The starting design is a nanobody (VHH) of 117 residues, set against a YafQ family toxin from a type II toxin-antitoxin system of Gammaproteobacteria. All structures and binding effects described here are computed, and however plausible, they have not been measured.

Target sequence: MRRSCSRTSAYDVPAGRTHRFKKDVALARRRGKDLSKLRHILERLIAEEPLSDRHRDHPLIGDDVGRSECRVEPDWLLLYKLEGEDIIFERTGPHADLFR

Starting design: QVQLQESGGGLVQPGGSLRLSCAASGSISDDDLMGWYRQAPGKQREPVAISIDEDYTDYAEPVKGRFTISRDNAQNKVYLQMNSLKPEDTAVYYCWLWSSETGKISWGQGTQVTVSS

Residues are numbered sequentially along each chain, not by an antibody scheme. The binder's CDR2 lies along a helical surface bearing the target's Arg29, Leu35, Arg39 and Glu43, while CDR1 meets Lys22 and Phe89. CDR3 runs beside the target strand from Asp86 to Phe89 and covers Ile46, and the framework reaches Ala47 and Glu49. Each candidate is made from, and compared with, the best design so far, called the baseline.

The first candidate changes Asp58 to Glu in CDR2, and its predicted affinity falls steeply. Asp58 rests against the target's Arg39 and forms a salt bridge with it. Glutamate touches Ser36 and Arg39 but loses the bridge. Since the charge is unchanged, the extra methylene probably carries the carboxylate out of position.

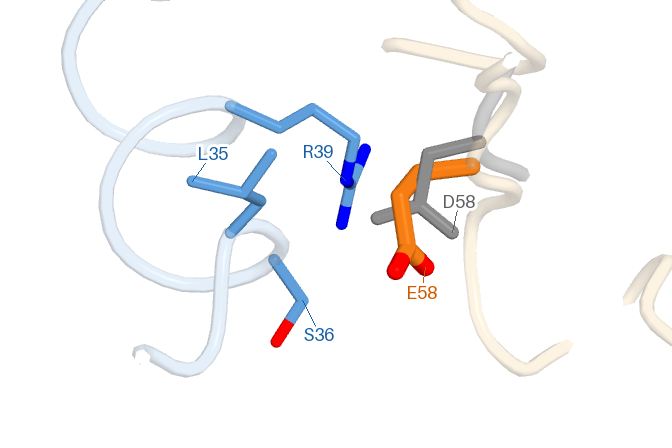
Asp58 to Glu beside the target's Leu35, Ser36 and Arg39, with the old side chain gray, the new one orange and target residues blue. Here and below, any dashes link polar atoms that lie close in one sampled model; the text counts only contacts that most of the models share.

With Ser100 changed to Asp in CDR3, the binder is predicted to grip the target far less tightly. The serine only grazes the target's Thr18, yet the variant has no reliable bound position. A larger, charged group may be hard to accommodate here, although so faint a contact explains little.

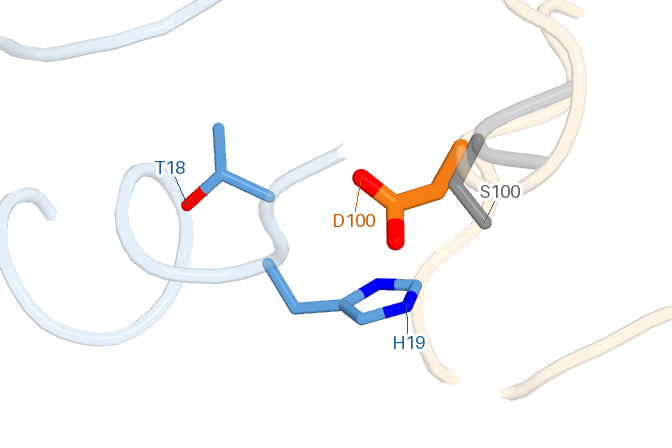
Ser100 to Asp near the target's Thr18 and His19.

Asp31 to Thr in CDR1, together with Gly103 to Pro in CDR3, gives greatly weakened predicted binding and no dependable placement. Asp31 lies against the target's Lys22, and Gly103 makes a main-chain hydrogen bond with Ile87. Threonine removes a charge complementary to the lysine, while proline restricts the backbone and lacks an amide hydrogen. Either could be responsible.

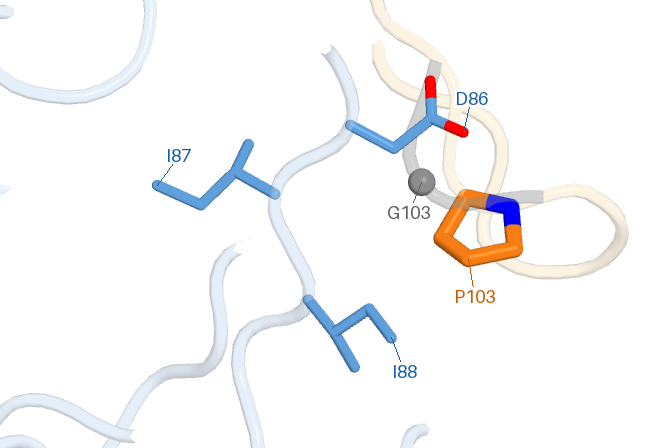
Gly103 to Pro beside the target's Asp86, Ile87 and Ile88.

For Asp55 to Trp in CDR2 with Gly103 to Glu, the likely result is much worse binding. The backbone of Asp55 hydrogen-bonds to the target's Arg29, and that of Gly103 to Ile87. The variant cannot be placed with confidence. Both mutations add bulk where the main chain approaches the target, and the glutamate may also bring negative charge near Asp86.

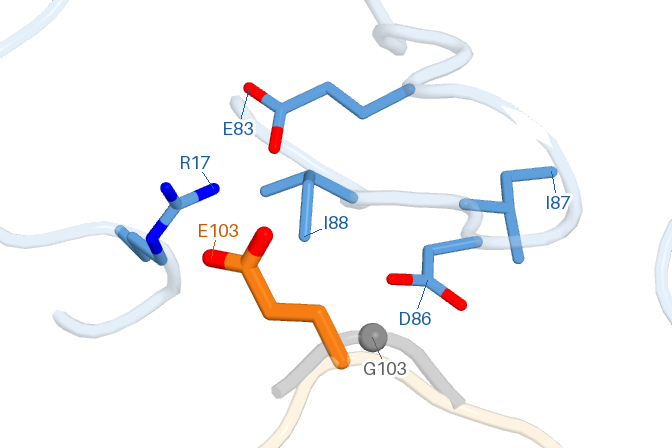
Gly103 to Glu, laid onto the earlier pose, near the target's Asp86, Ile87 and Ile88.

Relative to the baseline, Ile50 to Ala in CDR2 with Ile105 to Val in CDR3 seems to favor complex formation in the model. Alanine still meets the target's Arg39 and Glu43, and valine keeps Ile46 while releasing Ile87. Elsewhere, the binder's Asp31 and Asp55 gain salt bridges to Lys22 and Arg29, and Trp98 reaches Ile46 as Trp107 leaves it. The smaller side chains may let the surfaces settle together better, though neither can be credited alone. This candidate becomes the baseline.

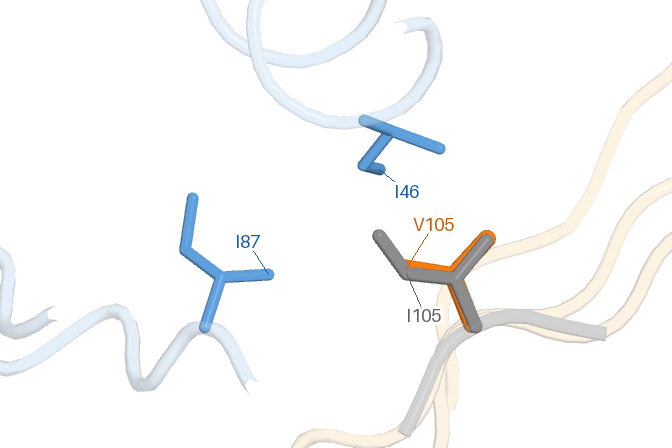
Ile105 to Val beside the target's Ile46 and Ile87.

When Tyr56 changes to Ile in CDR2, predicted affinity drops sharply. In the baseline, the tyrosine lies on the target's Leu35 and hydrogen-bonds to the backbone of Ser36. Isoleucine is hydrophobic but shorter and has no hydroxyl, and no convincing complex emerges.

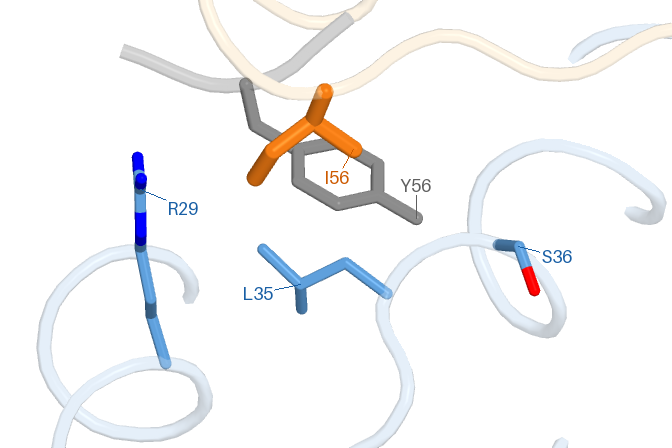
Tyr56 to Ile near the target's Arg29, Leu35 and Ser36.

The Tyr56 to Asp form is expected to hold the target much more loosely, and its position is uncertain. A carboxylate might seem suited to the target's nearby Arg29 and Arg39, but it offers no ring to cover Leu35 and is probably too short to replace the bond to Ser36.

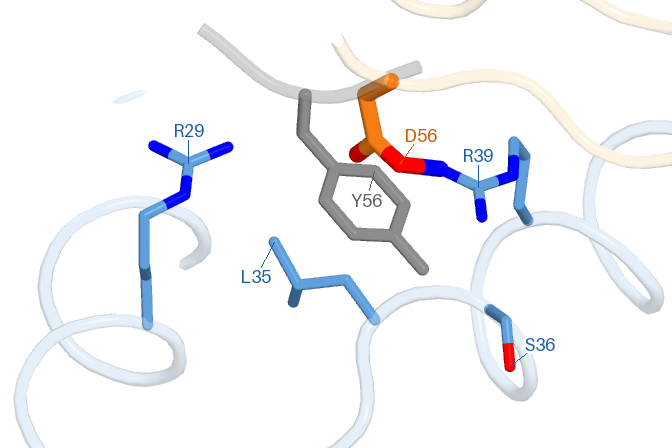
Tyr56 to Asp among the target's Arg29, Leu35, Ser36 and Arg39.

Combining Asp31 to Tyr with Ile52 to Trp in CDR2 weakens predicted binding. Tyr31 makes no lasting contact, giving up the salt bridge to the target's Lys22, which the binder's Asp32 takes over. Trp52 keeps the isoleucine's contacts with Arg39 and Leu42 and adds packing and a hydrogen bond with Glu43, which Trp96 now also touches. However, the binder's Leu33 leaves Phe89, Ala50 leaves Arg39, and Asp53 loses its bridge to Arg29. The local gains appear to come at the expense of the surrounding fit.

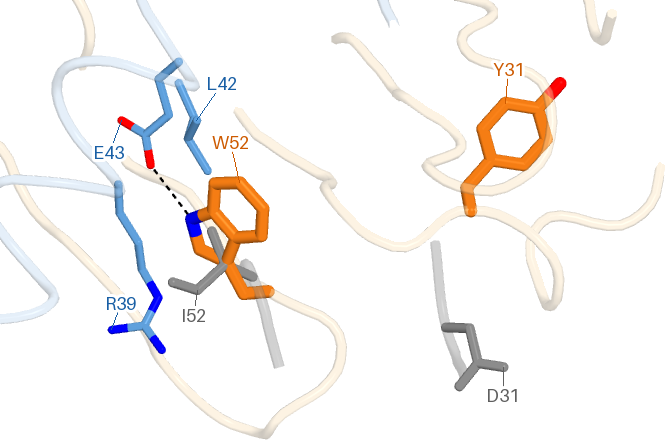
Ile52 to Trp, from the candidate also carrying Asp31 to Tyr, beside the target's Arg39, Leu42 and Glu43, with the old binder laid onto the new pose.

Tyr56 to Ser is, in short, likely to bind far worse. Serine retains a hydroxyl, but it only brushes the target's Arg29 and Leu35 and makes no bond to Ser36. New contacts from the binder's Tyr37 to Glu43 and Trp98 to Ile87 do not compensate. The hydroxyl seems to need the ring to hold it out toward its partner.

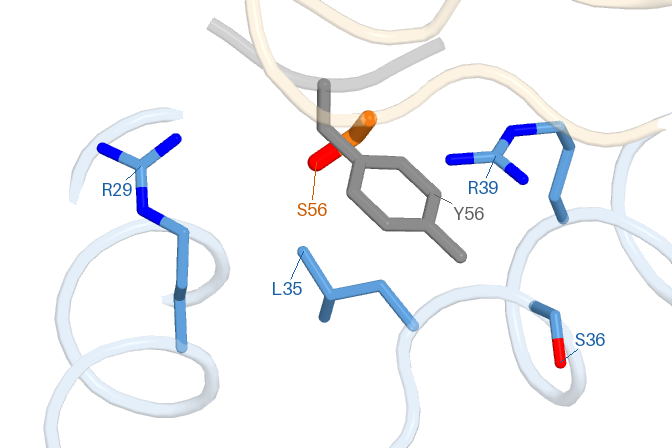
Tyr56 to Ser among the target's Arg29, Leu35, Ser36 and Arg39.

Asp53 to Ser with Tyr56 to Ile, both in CDR2, strongly disfavors the modelled complex. Asp53 touches the target's Val25 and pairs with Arg29, whereas serine holds neither, and the binder's Asp55 loses its Arg29 bridge too. Ile56 meets Arg29 and Leu35 without bonding to Ser36, while Tyr37 and Trp96 pick up Glu43. Because Ile56 is already costly alone, the serine's share is unknown.

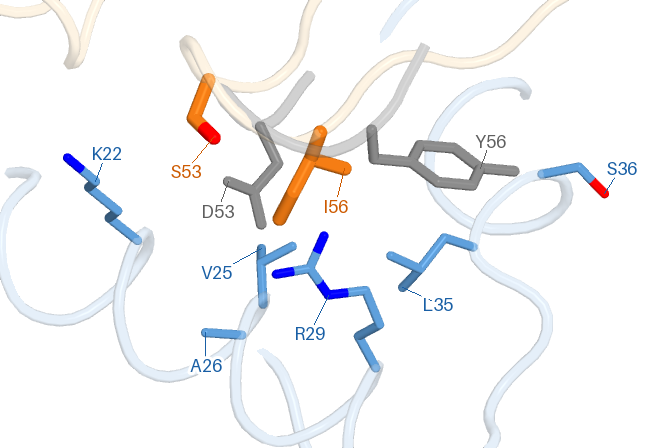
Tyr56 to Ile and Asp53 to Ser near the target's Val25, Arg29, Leu35 and Ser36.

For Ile52 to Val with Trp98 to Phe in CDR3, computed affinity falls a long way, and no binding mode is well supported. Ile52 sits against the target's Arg39 and Leu42. Trp98 spans Thr18, Ile46, Ile88 and Phe89 and hydrogen-bonds to the backbone of Ile87. Phenylalanine is smaller and lacks the indole NH, making it a plausible cause, but the shortened residue 52 may contribute.

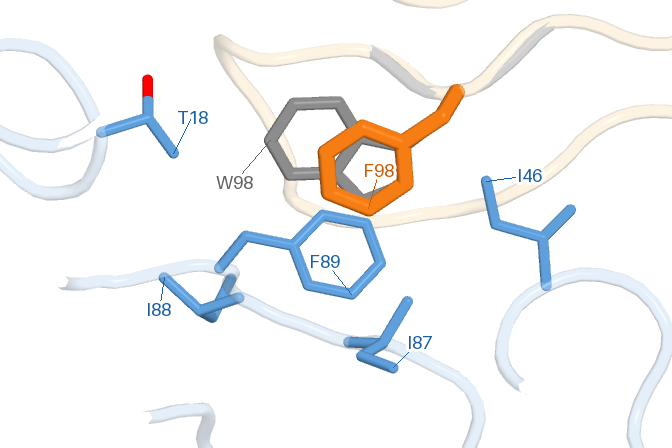
Trp98 to Phe, laid onto the earlier pose, among the target's Thr18, Ile46, Ile87, Ile88 and Phe89.

A binder carrying Tyr56 to Ile and Ser100 to Ala is predicted to grip far more weakly, with no trustworthy pose. In this baseline, Ser100 hydrogen-bonds to the target's Thr18 through its backbone, which alanine could in principle preserve. Losing the tyrosine's hold on Leu35 and Ser36 could account for the result, so little is learned about alanine.

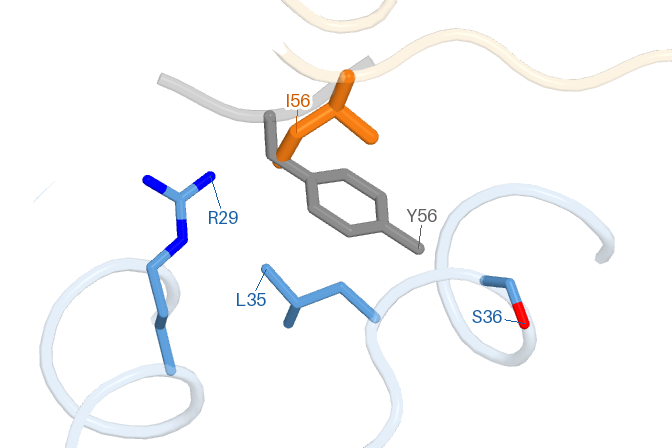
Tyr56 to Ile beside the target's Arg29, Leu35 and Ser36.

Changing Tyr59 to Asn in CDR2 improves predicted binding. Both residues make only glancing contact with the target's Arg39, and the one new interaction is a hydrogen bond from the binder's framework Tyr37 to Glu49. The effect may be indirect, since the local contacts do not explain it. Asn59 joins the baseline.

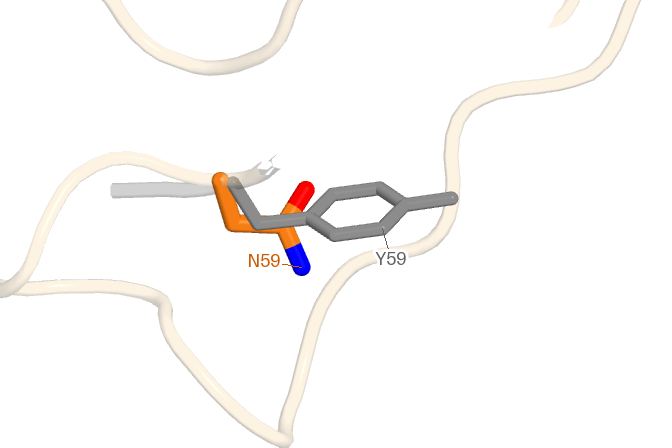
Tyr59 to Asn, with no target residue close enough to be drawn.

Asn59 to Phe with Val105 to Phe points to much worse predicted binding and leaves the complex undefined. Asn59 scarcely meets the target's Arg39, while Val105 rests directly on Ile46. A phenyl ring at 105 may crowd that hydrophobic surface, but the return of an aromatic residue at 59 could also matter.

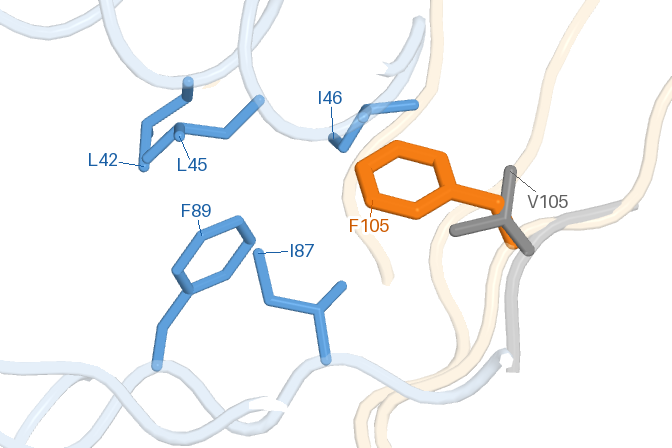
Val105 to Phe, laid onto the earlier pose, near the target's Leu42, Leu45, Ile46, Ile87 and Phe89.

Made on the baseline containing Asn59, Tyr56 to Ile appears strongly to disfavor association in the model. Isoleucine lies against the target's Arg29 and Leu35, but the Ser36 hydrogen bond is gone, as is the bond from the binder's Tyr37 to Glu49. Hydrophobic contact alone seems insufficient at this position.

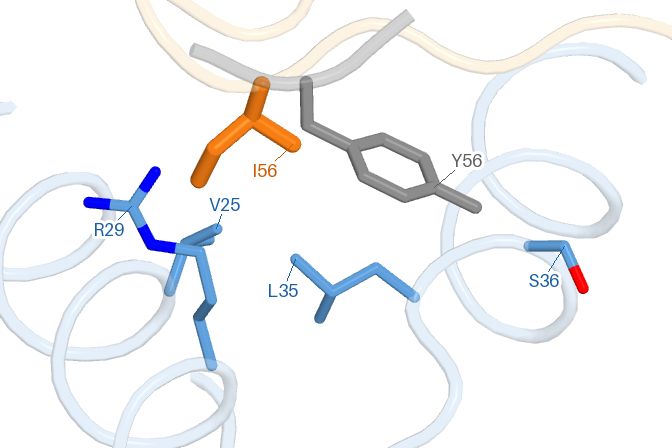
Tyr56 to Ile among the target's Val25, Arg29, Leu35 and Ser36.

With Tyr56 to Arg and Ser100 to Lys, expected affinity declines severely, and the binder cannot be reliably positioned. The original residues engage the target's Leu35, Ser36 and Thr18. Both replacements are long and positively charged, probably a poor match for a surface already carrying Lys22, Arg29 and Arg39, though their effects cannot be separated.

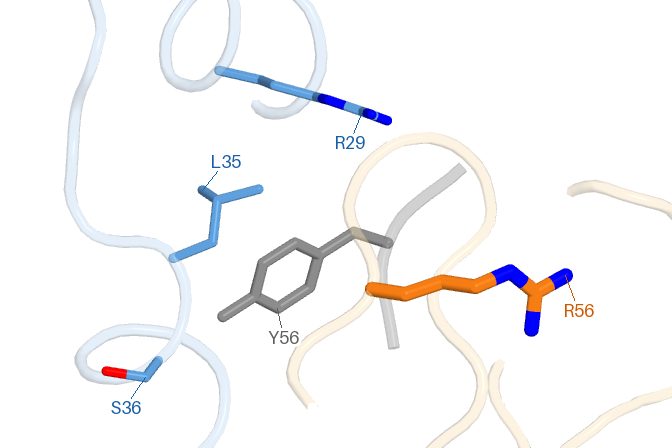
Tyr56 to Arg, laid onto the earlier pose, near the target's Arg29, Leu35 and Ser36.

The Ser100 to Thr form is modelled as gripping the target far less tightly. The backbone hydrogen bond to the target's Thr18 survives, and the only loss is the distant contact between the binder's Asp58 and Ser36. These contacts do not explain so large an effect. Together with the aspartate result, it suggests little tolerance for anything larger than serine.

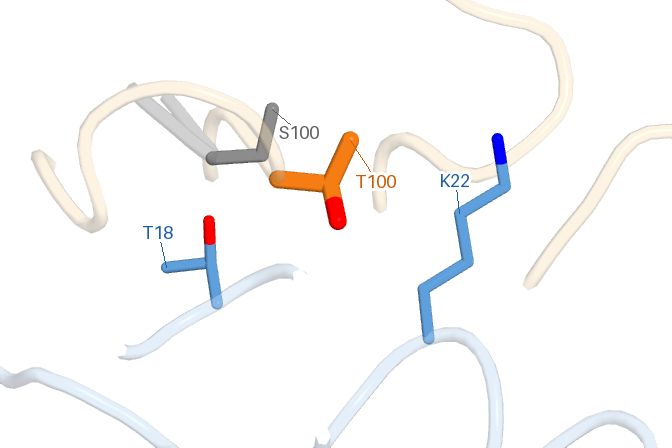
Ser100 to Thr near the target's Thr18 and Lys22.

Asp30 to Asn in CDR1 with Asn59 to Pro leaves predicted binding about the same. Residue 30 has no persistent target contact in either form, and proline gives up only a fleeting touch on the target's Arg39. Both positions seem peripheral, and the baseline is retained.

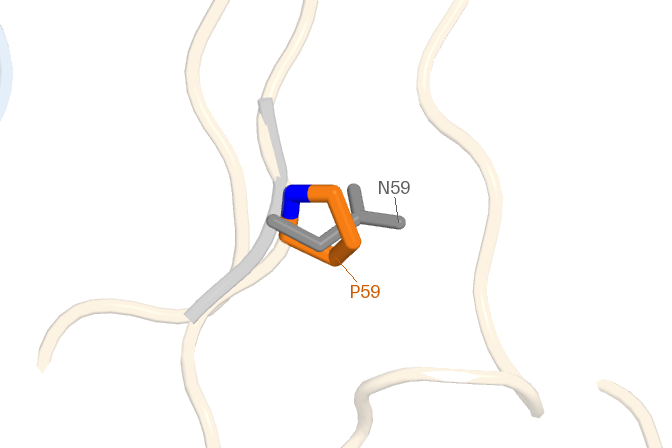
Asn59 to Pro, with no target residue near enough to be drawn.

For Leu33 to Met in CDR1 with Lys104 to Ser in CDR3, the prediction is better binding. Methionine keeps the leucine's contacts with the target's Leu42 and Phe89, while serine surrenders the lysine's salt bridge and hardly reaches Asp86. The binder's Asp31 loses its bridge to Lys22, but the backbones of Asp31 and Ile52 both gain hydrogen bonds to that lysine. A flexible methionine may fit more easily, or the lysine at 104 may have contributed little; the pair does not distinguish these explanations. Both mutations are carried forward.

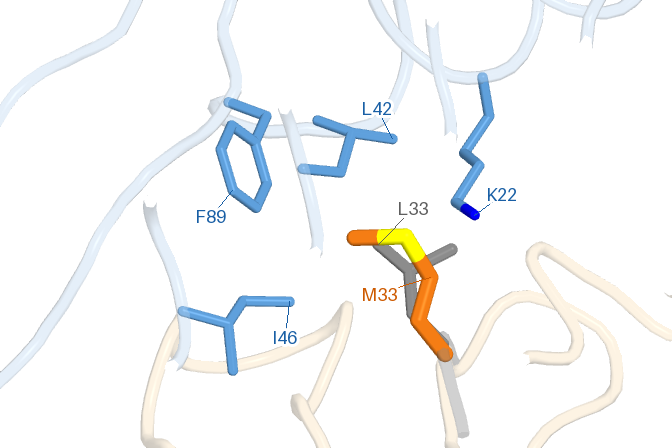
Leu33 to Met among the target's Lys22, Leu42, Ile46 and Phe89.

This last candidate is the best overall. It carries Leu33 to Met, Ile50 to Ala, Tyr59 to Asn, Lys104 to Ser and Ile105 to Val, and is predicted to bind far better than the starting design, with a confidently modelled interface.

Final design: QVQLQESGGGLVQPGGSLRLSCAASGSISDDDMMGWYRQAPGKQREPVAASIDEDYTDNAEPVKGRFTISRDNAQNKVYLQMNSLKPEDTAVYYCWLWSSETGSVSWGQGTQVTVSS

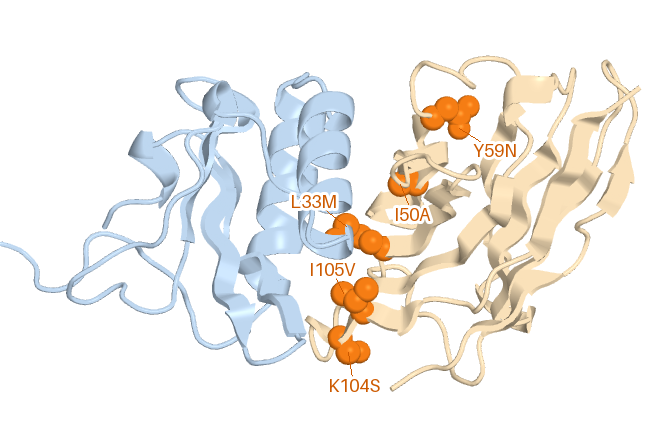
The final complex, with the target pale blue, the binder pale orange and the side chains that differ from the start as orange spheres.

Against this target, the predictions favor a binder that covers the hydrophobic surface of Leu42, Ile46 and Phe89 while hydrogen-bonding to the exposed backbone around it. The clearest preferences are for the binder's Tyr56, whose ring and hydroxyl serve the target's Leu35 and Ser36, for the short acidic Asp58 opposite Arg39, and for the small Ser100 beside Thr18. Trp98 and Gly103, which bond to the backbone of Ile87, also appear worth keeping, although they were changed only in pairs.

Paired mutations likewise support compact side chains at binder positions 50 and 105, methionine at 33 and serine at 104, so the salt bridge to the target's Asp86 seems dispensable. Position 59 does better with asparagine than tyrosine, and the framework's Tyr37, Arg45 and Trp107 complete the interface around the target's Ala47 and Glu49. The predictions argue against replacing Tyr56 or enlarging residues 58 and 100. More tentatively, they discourage added bulk at 52, 55, 103 and 105, and removing acidic groups or adding basic ones opposite the target's Lys22, Arg29 and Arg39.